Design review of a minibinder against diadenosine tetraphosphate hydrolase

Target, diadenosine tetraphosphate hydrolase from Actinomycetes: MVIAHLSASFAVLGDTQFLPGYCVALTDRPRVQTLTDLPRADRLRFLSDMEMLGEAVERACSARDPAFRRVNLEILGNTDAILHAHVWPRYDWEPPNLVGMPVWLYPHNRWTDEKWHANSAHQKIKQQITTVLDQLLHENATRL

Starting binder, 81 residues: MSEKEEVILGIPGVELEYDVKYNDDDGYYYVTIRFKDENGNTLEVKSKFKAKKKKGFNFEYQILLSEALREAIEKFKKKYL

The predicted pose of the binder on its target:
């Protein structure tokens, strides 16, 4: 589910939603694997997009769930060699042995089991994130 | 899966939406991308791509969908902007 075309990325709702509001910023440039494959200005645009999506997820998820903790921002690419950023909302209801750990320590079934897969039930959280992201784009356009 | 998705563009007065349908018979995803602006201009772009169905995050699908959207956006910009 694509949310927005930003300055150097597409913002998408993540295919798994075991942490509701998980999003990805995916480069909109062809054949880009890492930040350093881009001209410096475009690296900064991608990082700005990642930060803005992170703030949108934070505002939407904290308004939705009082257990919201924080957003984790990650640029990895060890498995999928294309420039993308993970935007993980984190919650106090997460298992005690996992809440303080990188998301990747969760059991693999959080990515593979269809019960966690994004579906029509996630349209509301997608729309909430979309609304905040639109507000942030407007705010940033007027800050100068 | 065939539900209409609205996408934010950084272009004032331009609305973008798309829908995706998977065809089990040929293994293709069929994408219809629609633009409407405040001047009454419209554009419809149809695209298809083949990607493996995976449980969980399907990164191949997201890459190909994003490419289809990028190409359609550039087409709209060239025609009306």
């Amino acid at each position: 589910m694509v949310i927005a075309h930003l300055s150097a990325s597409f913002a998408v709702l993540g295919d798994t939603q075991f942490l509701p509001g998980y999003c990805v910023a995916l480069t909109d440039r062809p054949r880009v694997q890492t930040l350093t494959d881009l001209p410096r200005a475009d690296r900064l645009r991608f990082l700005s997009d990642m930060e803005m999506l992170g703030e949108a997820v934070e505002r939407a998820c904290s308004a939705r769930d009082p257990a919201f903790r924080r957003v984790n921002l990650e640029i990895l690419g060890n498995t999928d060699a294309i420039l993308h950023a993970h935007v993980w909302p984190r919650y106090d209801w997460e298992p005690p042995n996992l809440v303080g750990m990188p998301v990747w320590l969760y059991p693999h079934n959080r990515w593979t089991d269809e019960k966690w897969h994004a579906n029509s039930a996630h349209q509301k959280i997608k729309q909430q994130i979309t609304t905040v992201l639109d507000q942030l784009l407007h705010e940033n356009a007027t800050r100068l | 899966m065939s539900e209409k998705e609205e996408v934010i563009l950084g272009i004032p007065g331009v609305e973008l939406e798309y829908d995706v349908k998977y065809n089990d018979d040929d293994g293709y995803y069929y994408v219809t991308i629609r633009f409407k602006d405040e001047n009454g201009n419209t554009l419809e772009v149809k695209s298809k791509f083949k990607a493996k169905k995976k449980k969980g995050f399907n990164f191949e699908y997201q890459i190909l969908l994003s490419e289809a959207l990028r190409e359609a956006i550039e087409k709209f910009k060239k025609k009306y902007l």

The site spans the target's N-terminal stretch, M1 to H5, and a neighbouring, largely hydrophobic surface around target F10, L26 and I82, bordered by target D15, D28 and D80. The binder's first strand and following loop run along the N-terminal stretch, beside the helix bearing target K126, T130 and D134. The binder's helix lies across the hydrophobic surface, and the preceding loop reaches toward target W111.

All structures and binding outcomes here are computed predictions, with nothing measured in an assay. Each mutant is compared with its parent, the best design up to that point. Residues belong to the binder unless marked as the target's.

The first mutant, L9I, changes a loop residue that only grazes target H5. Taken alone, it is predicted to bind about as tightly as the parent and is not kept. Isoleucine grazes the same histidine, so moving the branch point probably matters little.

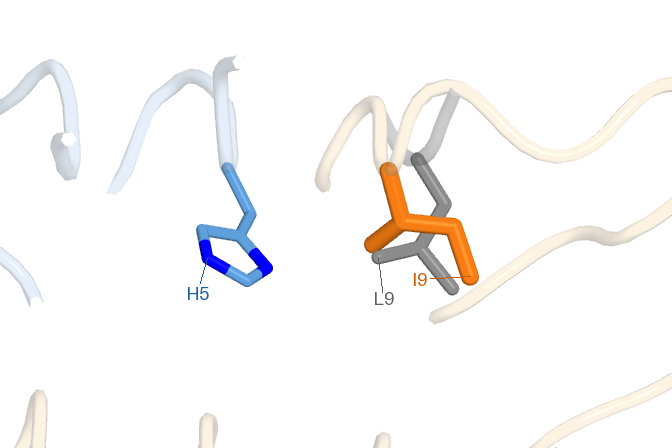
L9I near target H5, with the old side chain in gray, the new one in orange and target residues in blue. In every panel, a dashed line is a polar contact in that particular model; the discussion ignores those that don't recur across predictions.

L69F replaces a helix leucine resting on target V2 and F10. Grafting it onto the parent greatly loosens the predicted grip, so leucine stays. F69 meets the same partners and I8 gains target L133, but I63 loses target L26 and R70 loses target F10. The ring may be too bulky for the helix to seat properly.

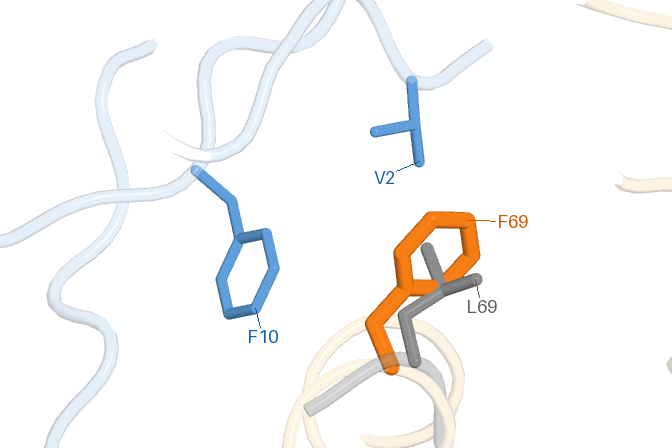
L69F with target V2 and F10.

S66V changes a small polar helix residue lying against target F10. The predicted call is better, and this mutant becomes the parent. V66 still meets that ring, while Q62 gains packing on target D15 and a hydrogen bond to the backbone of target L13. Valine likely suits the aromatic surface better than a hydroxyl does.

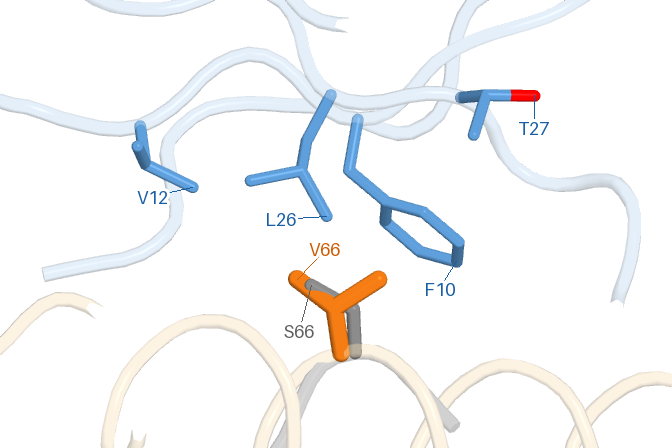
S66V among target F10, V12, L26 and T27.

Y18F, I63R and L69P come together. Y18, on the second strand, contacts target V2 and hydrogen-bonds to its backbone. In the helix, I63 meets target I82, and L69 meets target V2 and F10. Predicted binding suffers severely, and the set is dropped. The mutant cannot be placed reliably on the target. Proline within a helix is a natural suspect, though the lost hydroxyl or a charge on a hydrophobic patch could contribute.

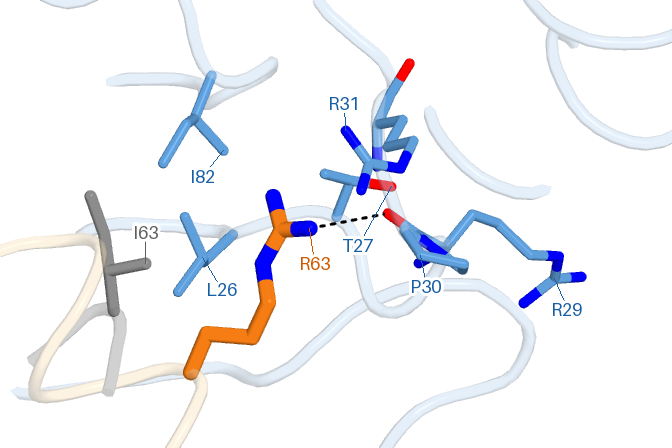
I63R with target L26, R29, P30, R31 and I82.

The next mutant combines E5F, G10S and G56Y. On the first strand, E5 touches target M1, hydrogen-bonds to target Q123 and forms a salt bridge with target K126. In the loops, G10 skims target H5 and the G56 backbone bonds to target H117. The mutant is expected to bind less tightly and is set aside. F5 retains only target M1, S10 gains a backbone bond with target H5, and Y56 merely brushes target T112 and H117. Losing the salt bridge is one plausible cost.

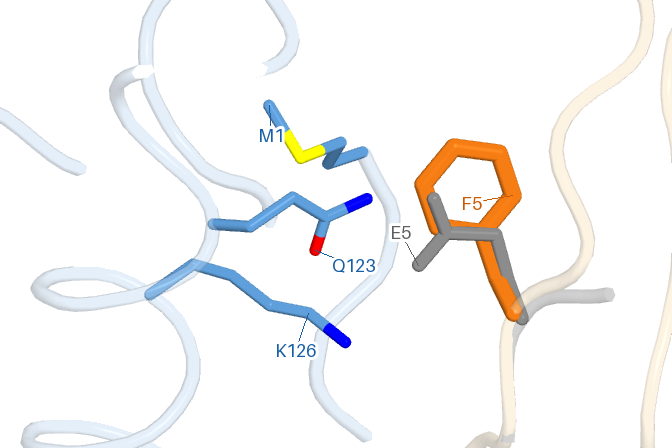
E5F with target M1, Q123 and K126.

F57L shrinks a loop residue that contacts target D15, Y22 and W111. It leaves the modelled grip essentially unchanged, and F57 stays. Leucine keeps only target W111, suggesting that the ring's other contacts add little.

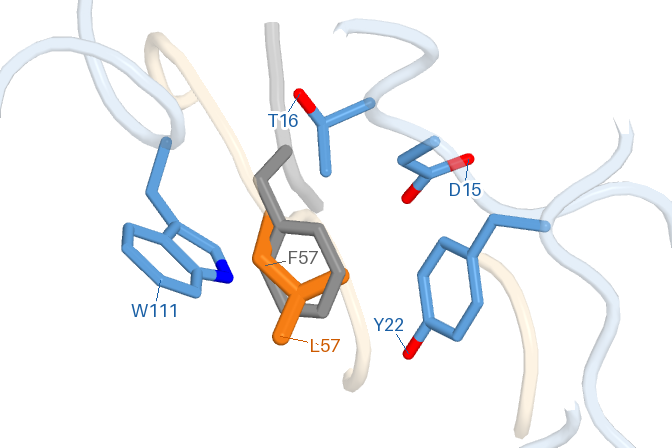
F57L with target D15, T16, Y22 and W111.

I8V shortens a loop residue whose backbone pairs with target I3 and H5 and whose side chain meets target A4, T130 and D134. The prediction is no real difference, so the parent stands. Valine loses target T130 but preserves the backbone pairing, which may be what counts here.

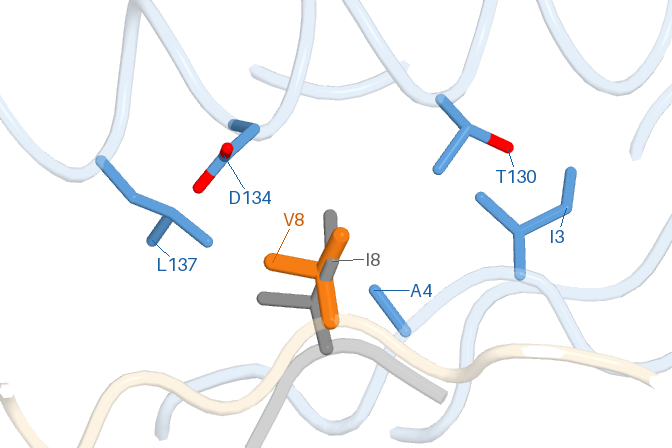
I8V with target I3, A4, T130, D134 and L137.

I8K changes that residue again, alongside Q62Y and I63V in the helix. Q62 hydrogen-bonds to target D15 and the backbone of target L13, and I63 rests on target I82. Predicted binding is largely unaffected, and none is kept. K8 and V63 preserve their positions' contacts. Y62 still bonds to target D15 and reaches target M1, V2 and V12, while F57 loses target W111. Either each change is tolerated or gains and losses cancel.

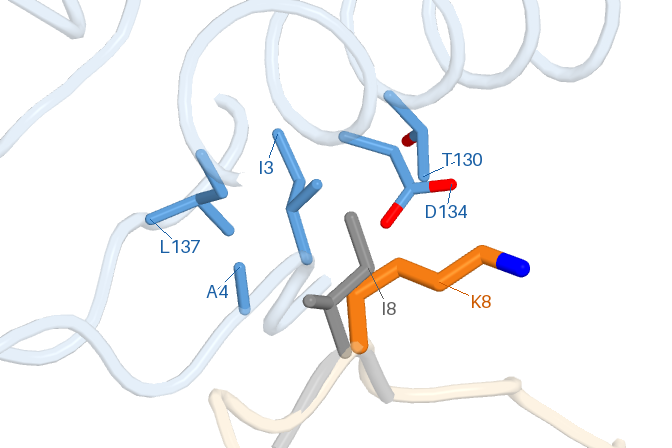
I8K with target I3, A4, T130, D134 and L137.

E6D, I8Y and Y18F alter a strand residue that skims target V2, I3 and K126, the backbone-paired I8, and the tyrosine bonded to target V2. Together they are predicted to bind about as tightly as the parent, which stays. The D6 backbone bonds to target K126, and Y8 adds contact with target L137 and a hydrogen bond to target D134. F18 keeps its packing but loses its hydrogen bond. Position 8 seems accommodating, perhaps because the backbone pairing survives each change.

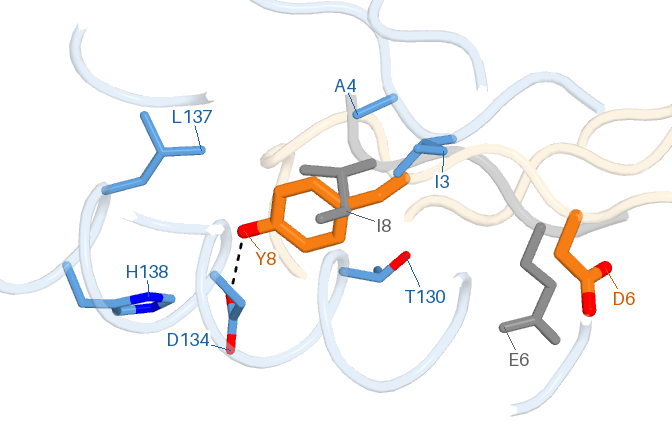
I8Y and E6D with target I3, A4, T130, D134, L137 and H138.

V66A trims the valine lying on target F10. Grafting it onto the parent loosens the predicted grip, so valine remains. Alanine still touches the ring but presumably fills the space less well. Since serine also trails valine, nonpolar volume seems to matter more than simply removing a hydroxyl.

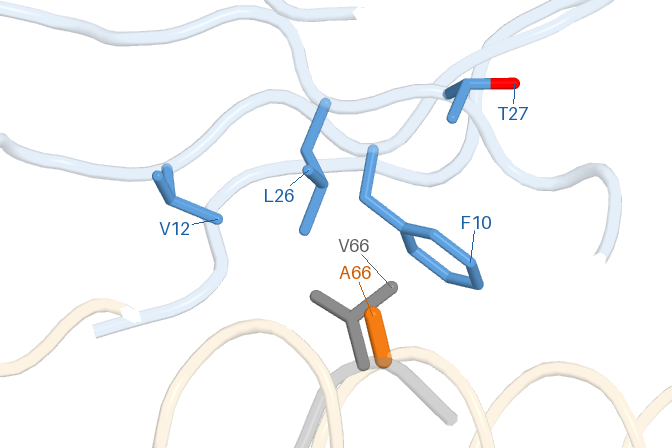
V66A among target F10, V12, L26 and T27.

E5D, I8V and R70K change the glutamate paired with target K126, the isoleucine on target A4, T130 and D134, and a helix arginine lying on target F10, D28 and P30. The computed call is better, and all three enter the parent. D5 keeps the salt bridge while giving up target M1 and Q123, and V8 keeps the backbone pairing. K70 stays on target F10 and forms a salt bridge with target D28, despite the nearby positive charge of target R29. I8V alone made no difference, which points toward the other substitutions without separating them.

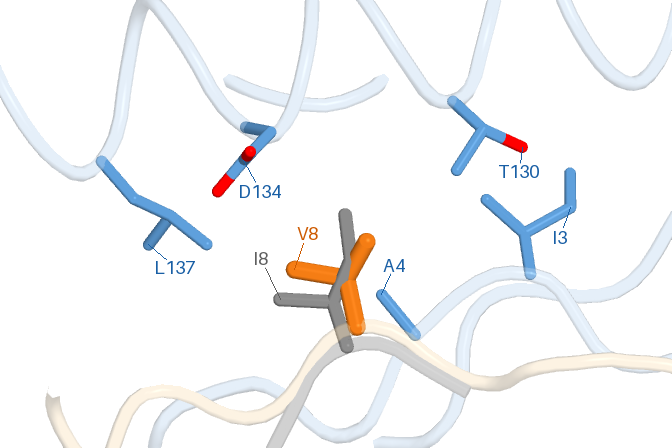
I8V beside target I3, A4, T130, D134 and L137.

D5I, F59S and I73V replace the partner of target K126 and two helix residues: F59, which contacts target V24, D80, H84 and H86, and I73, which contacts target H5 and F10. Modelled binding suffers badly, and the parent stands. I5 touches only target M1, S59 offers just a hydrogen bond to target D80, and V73 scarcely reaches target H5. K70 also loses its salt bridge. Lost hydrophobic packing and lost charge pairing probably both contribute.

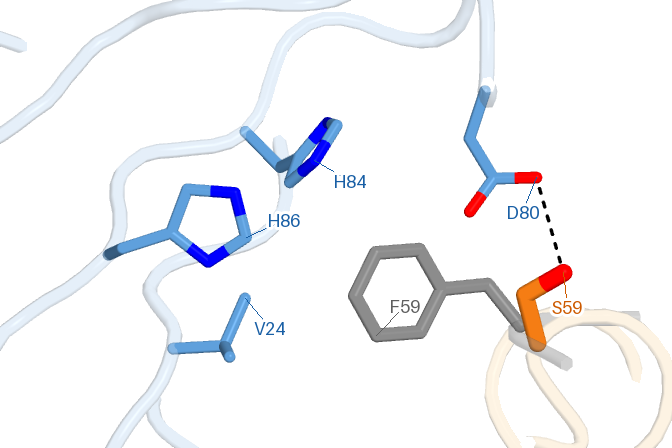
F59S with target V24, D80, H84 and H86.

D5N, V7S and L9F fall in one segment, where D5 pairs with target K126, V7 sits on target V2 and A4, and L9 grazes target H5. This mutant is predicted to bind far less tightly and is discarded. Its placement is too uncertain to read contacts from. Removing a charge and a hydrophobic contact while adding bulk might unseat the segment.

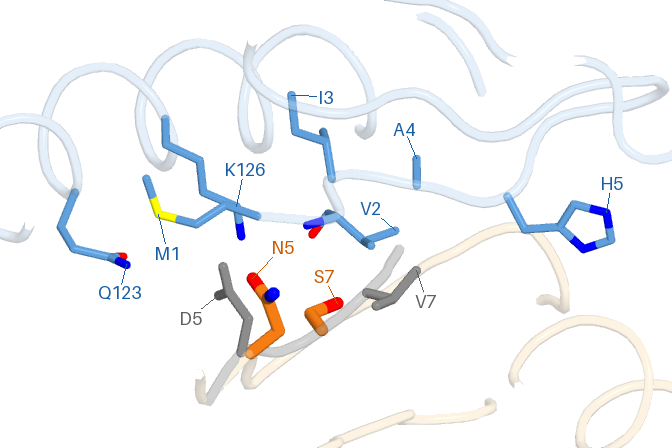
V7S and D5N, overlaid on the parent's pose, with target M1 to H5, Q123 and K126.

E3M replaces a first-strand glutamate that hydrogen-bonds to the backbone of target M1. It sharply loosens the predicted grip, so E3 stays. M3 rests against target M1 without that bond, D5 gains target M1 and Q123, and K70 loses its salt bridge to target D28. Glutamate may help position the binder at the target's N-terminus, though the contacts do not fully explain so large a drop.

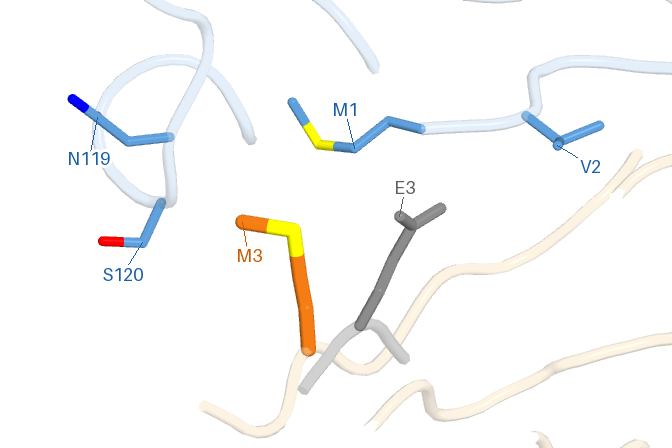
E3M with target M1, V2, N119 and S120.

D5E, Q62F and K70R change the residues salt-bridged to target K126 and D28 and the glutamine bonded to target D15. The predicted call is worse, and none is kept. E5 still pairs with target K126, F62 lies on target V12 and D15 without a hydrogen bond, and R70 bonds to the backbone of target D28 in place of the salt bridge. This fits a preference for D5 with K70, but Q62F could also be responsible.

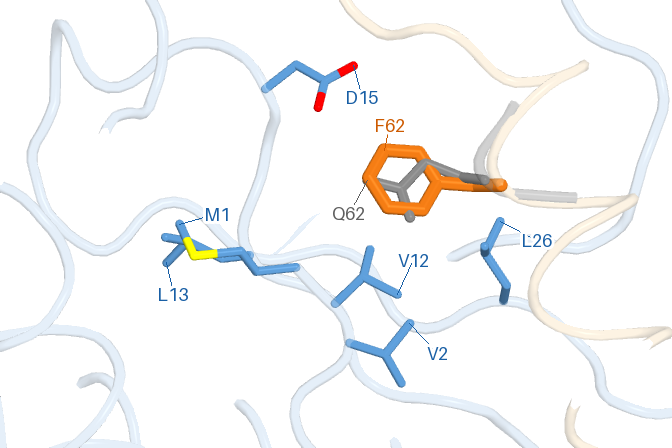
Q62F with target M1, V2, V12, L13, D15 and L26.

E6K, I63V and E67M alter a residue whose backbone bonds to target K126, the isoleucine on target I82, and a helix glutamate with no lasting target contact. Predicted binding improves, and all three are carried forward. K6 only skims the target, V63 keeps target I82, and M67 settles on target D28 and P30. F59 trades target V24 for target I82, and the N58 backbone takes over from Q62 in bonding to target D15. New packing and less negative charge near target D28 offer a likely explanation, although no substitution is isolated.

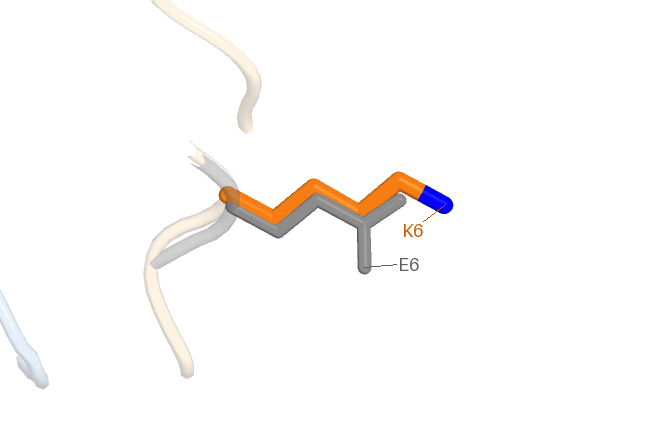
E6K, with no target residue close enough to draw.

G56S replaces the loop glycine whose backbone bonds to target H117. Taken alone, it is expected to bind about as tightly as the parent and is not adopted. Serine only brushes target T112 and H117, so that bond appears dispensable.

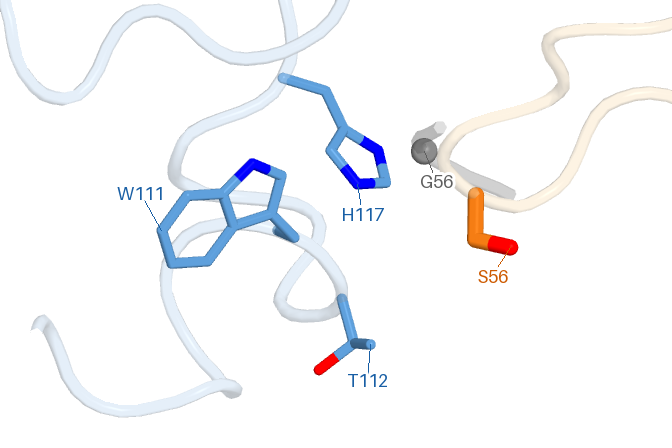
G56S with target W111, T112 and H117.

K75E reverses the charge of a helix residue with no persistent target contact. The computed grip is essentially unchanged, and K75 stays. Glutamate makes no lasting contact either, which likely explains the indifference.

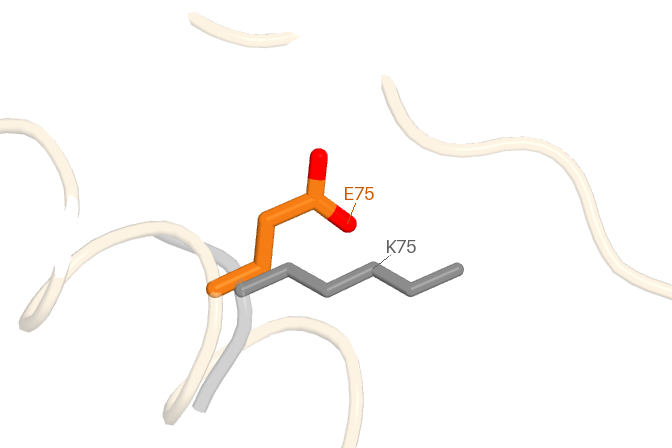
K75E, with no target residue within drawing distance.

E60M changes another helix residue without a regular partner on the target. The predicted call is no real difference, and E60 stays. M60 does reach target I82, but more packing on a residue already covered by F59 and V63 may add little.

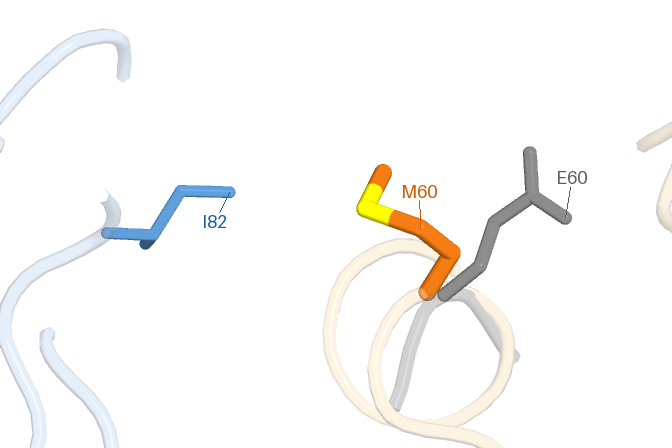
E60M with target I82.

The best design carries E5D, E6K, I8V, I63V, S66V, E67M and R70K. It is predicted to bind far better than the starting binder, and its interface is modelled with confidence.

Final binder: MSEKDKVVLGIPGVELEYDVKYNDDDGYYYVTIRFKDENGNTLEVKSKFKAKKKKGFNFEYQVLLVMALKEAIEKFKKKYL

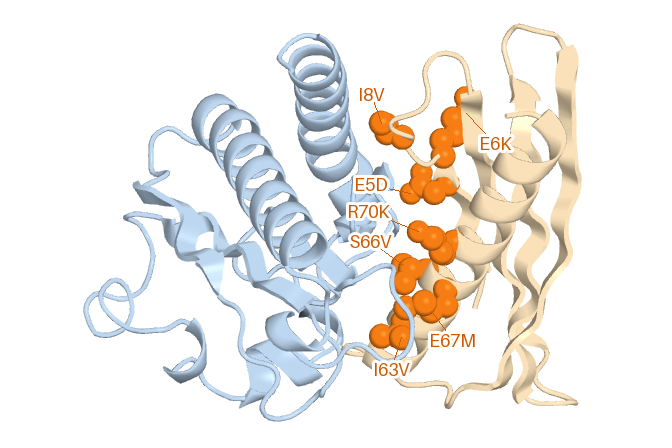
The final complex, with the target in pale blue, the binder in pale orange and side chains that differ from the start as orange spheres.

The predictions favor a helix with a closely fitted hydrophobic face over target F10. The clearest preferences are valine over serine or alanine at 66, and leucine over phenylalanine at 69. Grouped substitutions suggest keeping an aromatic ring at 59 against target D80, I82 and H84, isoleucine or valine at 63, and isoleucine at 73. Beside target D28, they favor methionine at 67 and lysine at 70.

Along the target's N-terminal stretch, the predictions favor glutamate at 3 and, less directly, an acid at 5 for target K126 and a small hydrophobic residue at 7. Position 8 supplies backbone pairing and accepts varied side chains, while 9, 56, 57, 60 and 75 tolerate the single substitutions tried. The changes to avoid are extra bulk at 69, a smaller residue at 66 and methionine at 3. On the weaker evidence of grouped changes, the predictions also disfavor proline in the helix, neutralizing position 5, and stripping hydrophobic bulk from 7, 59 or 73.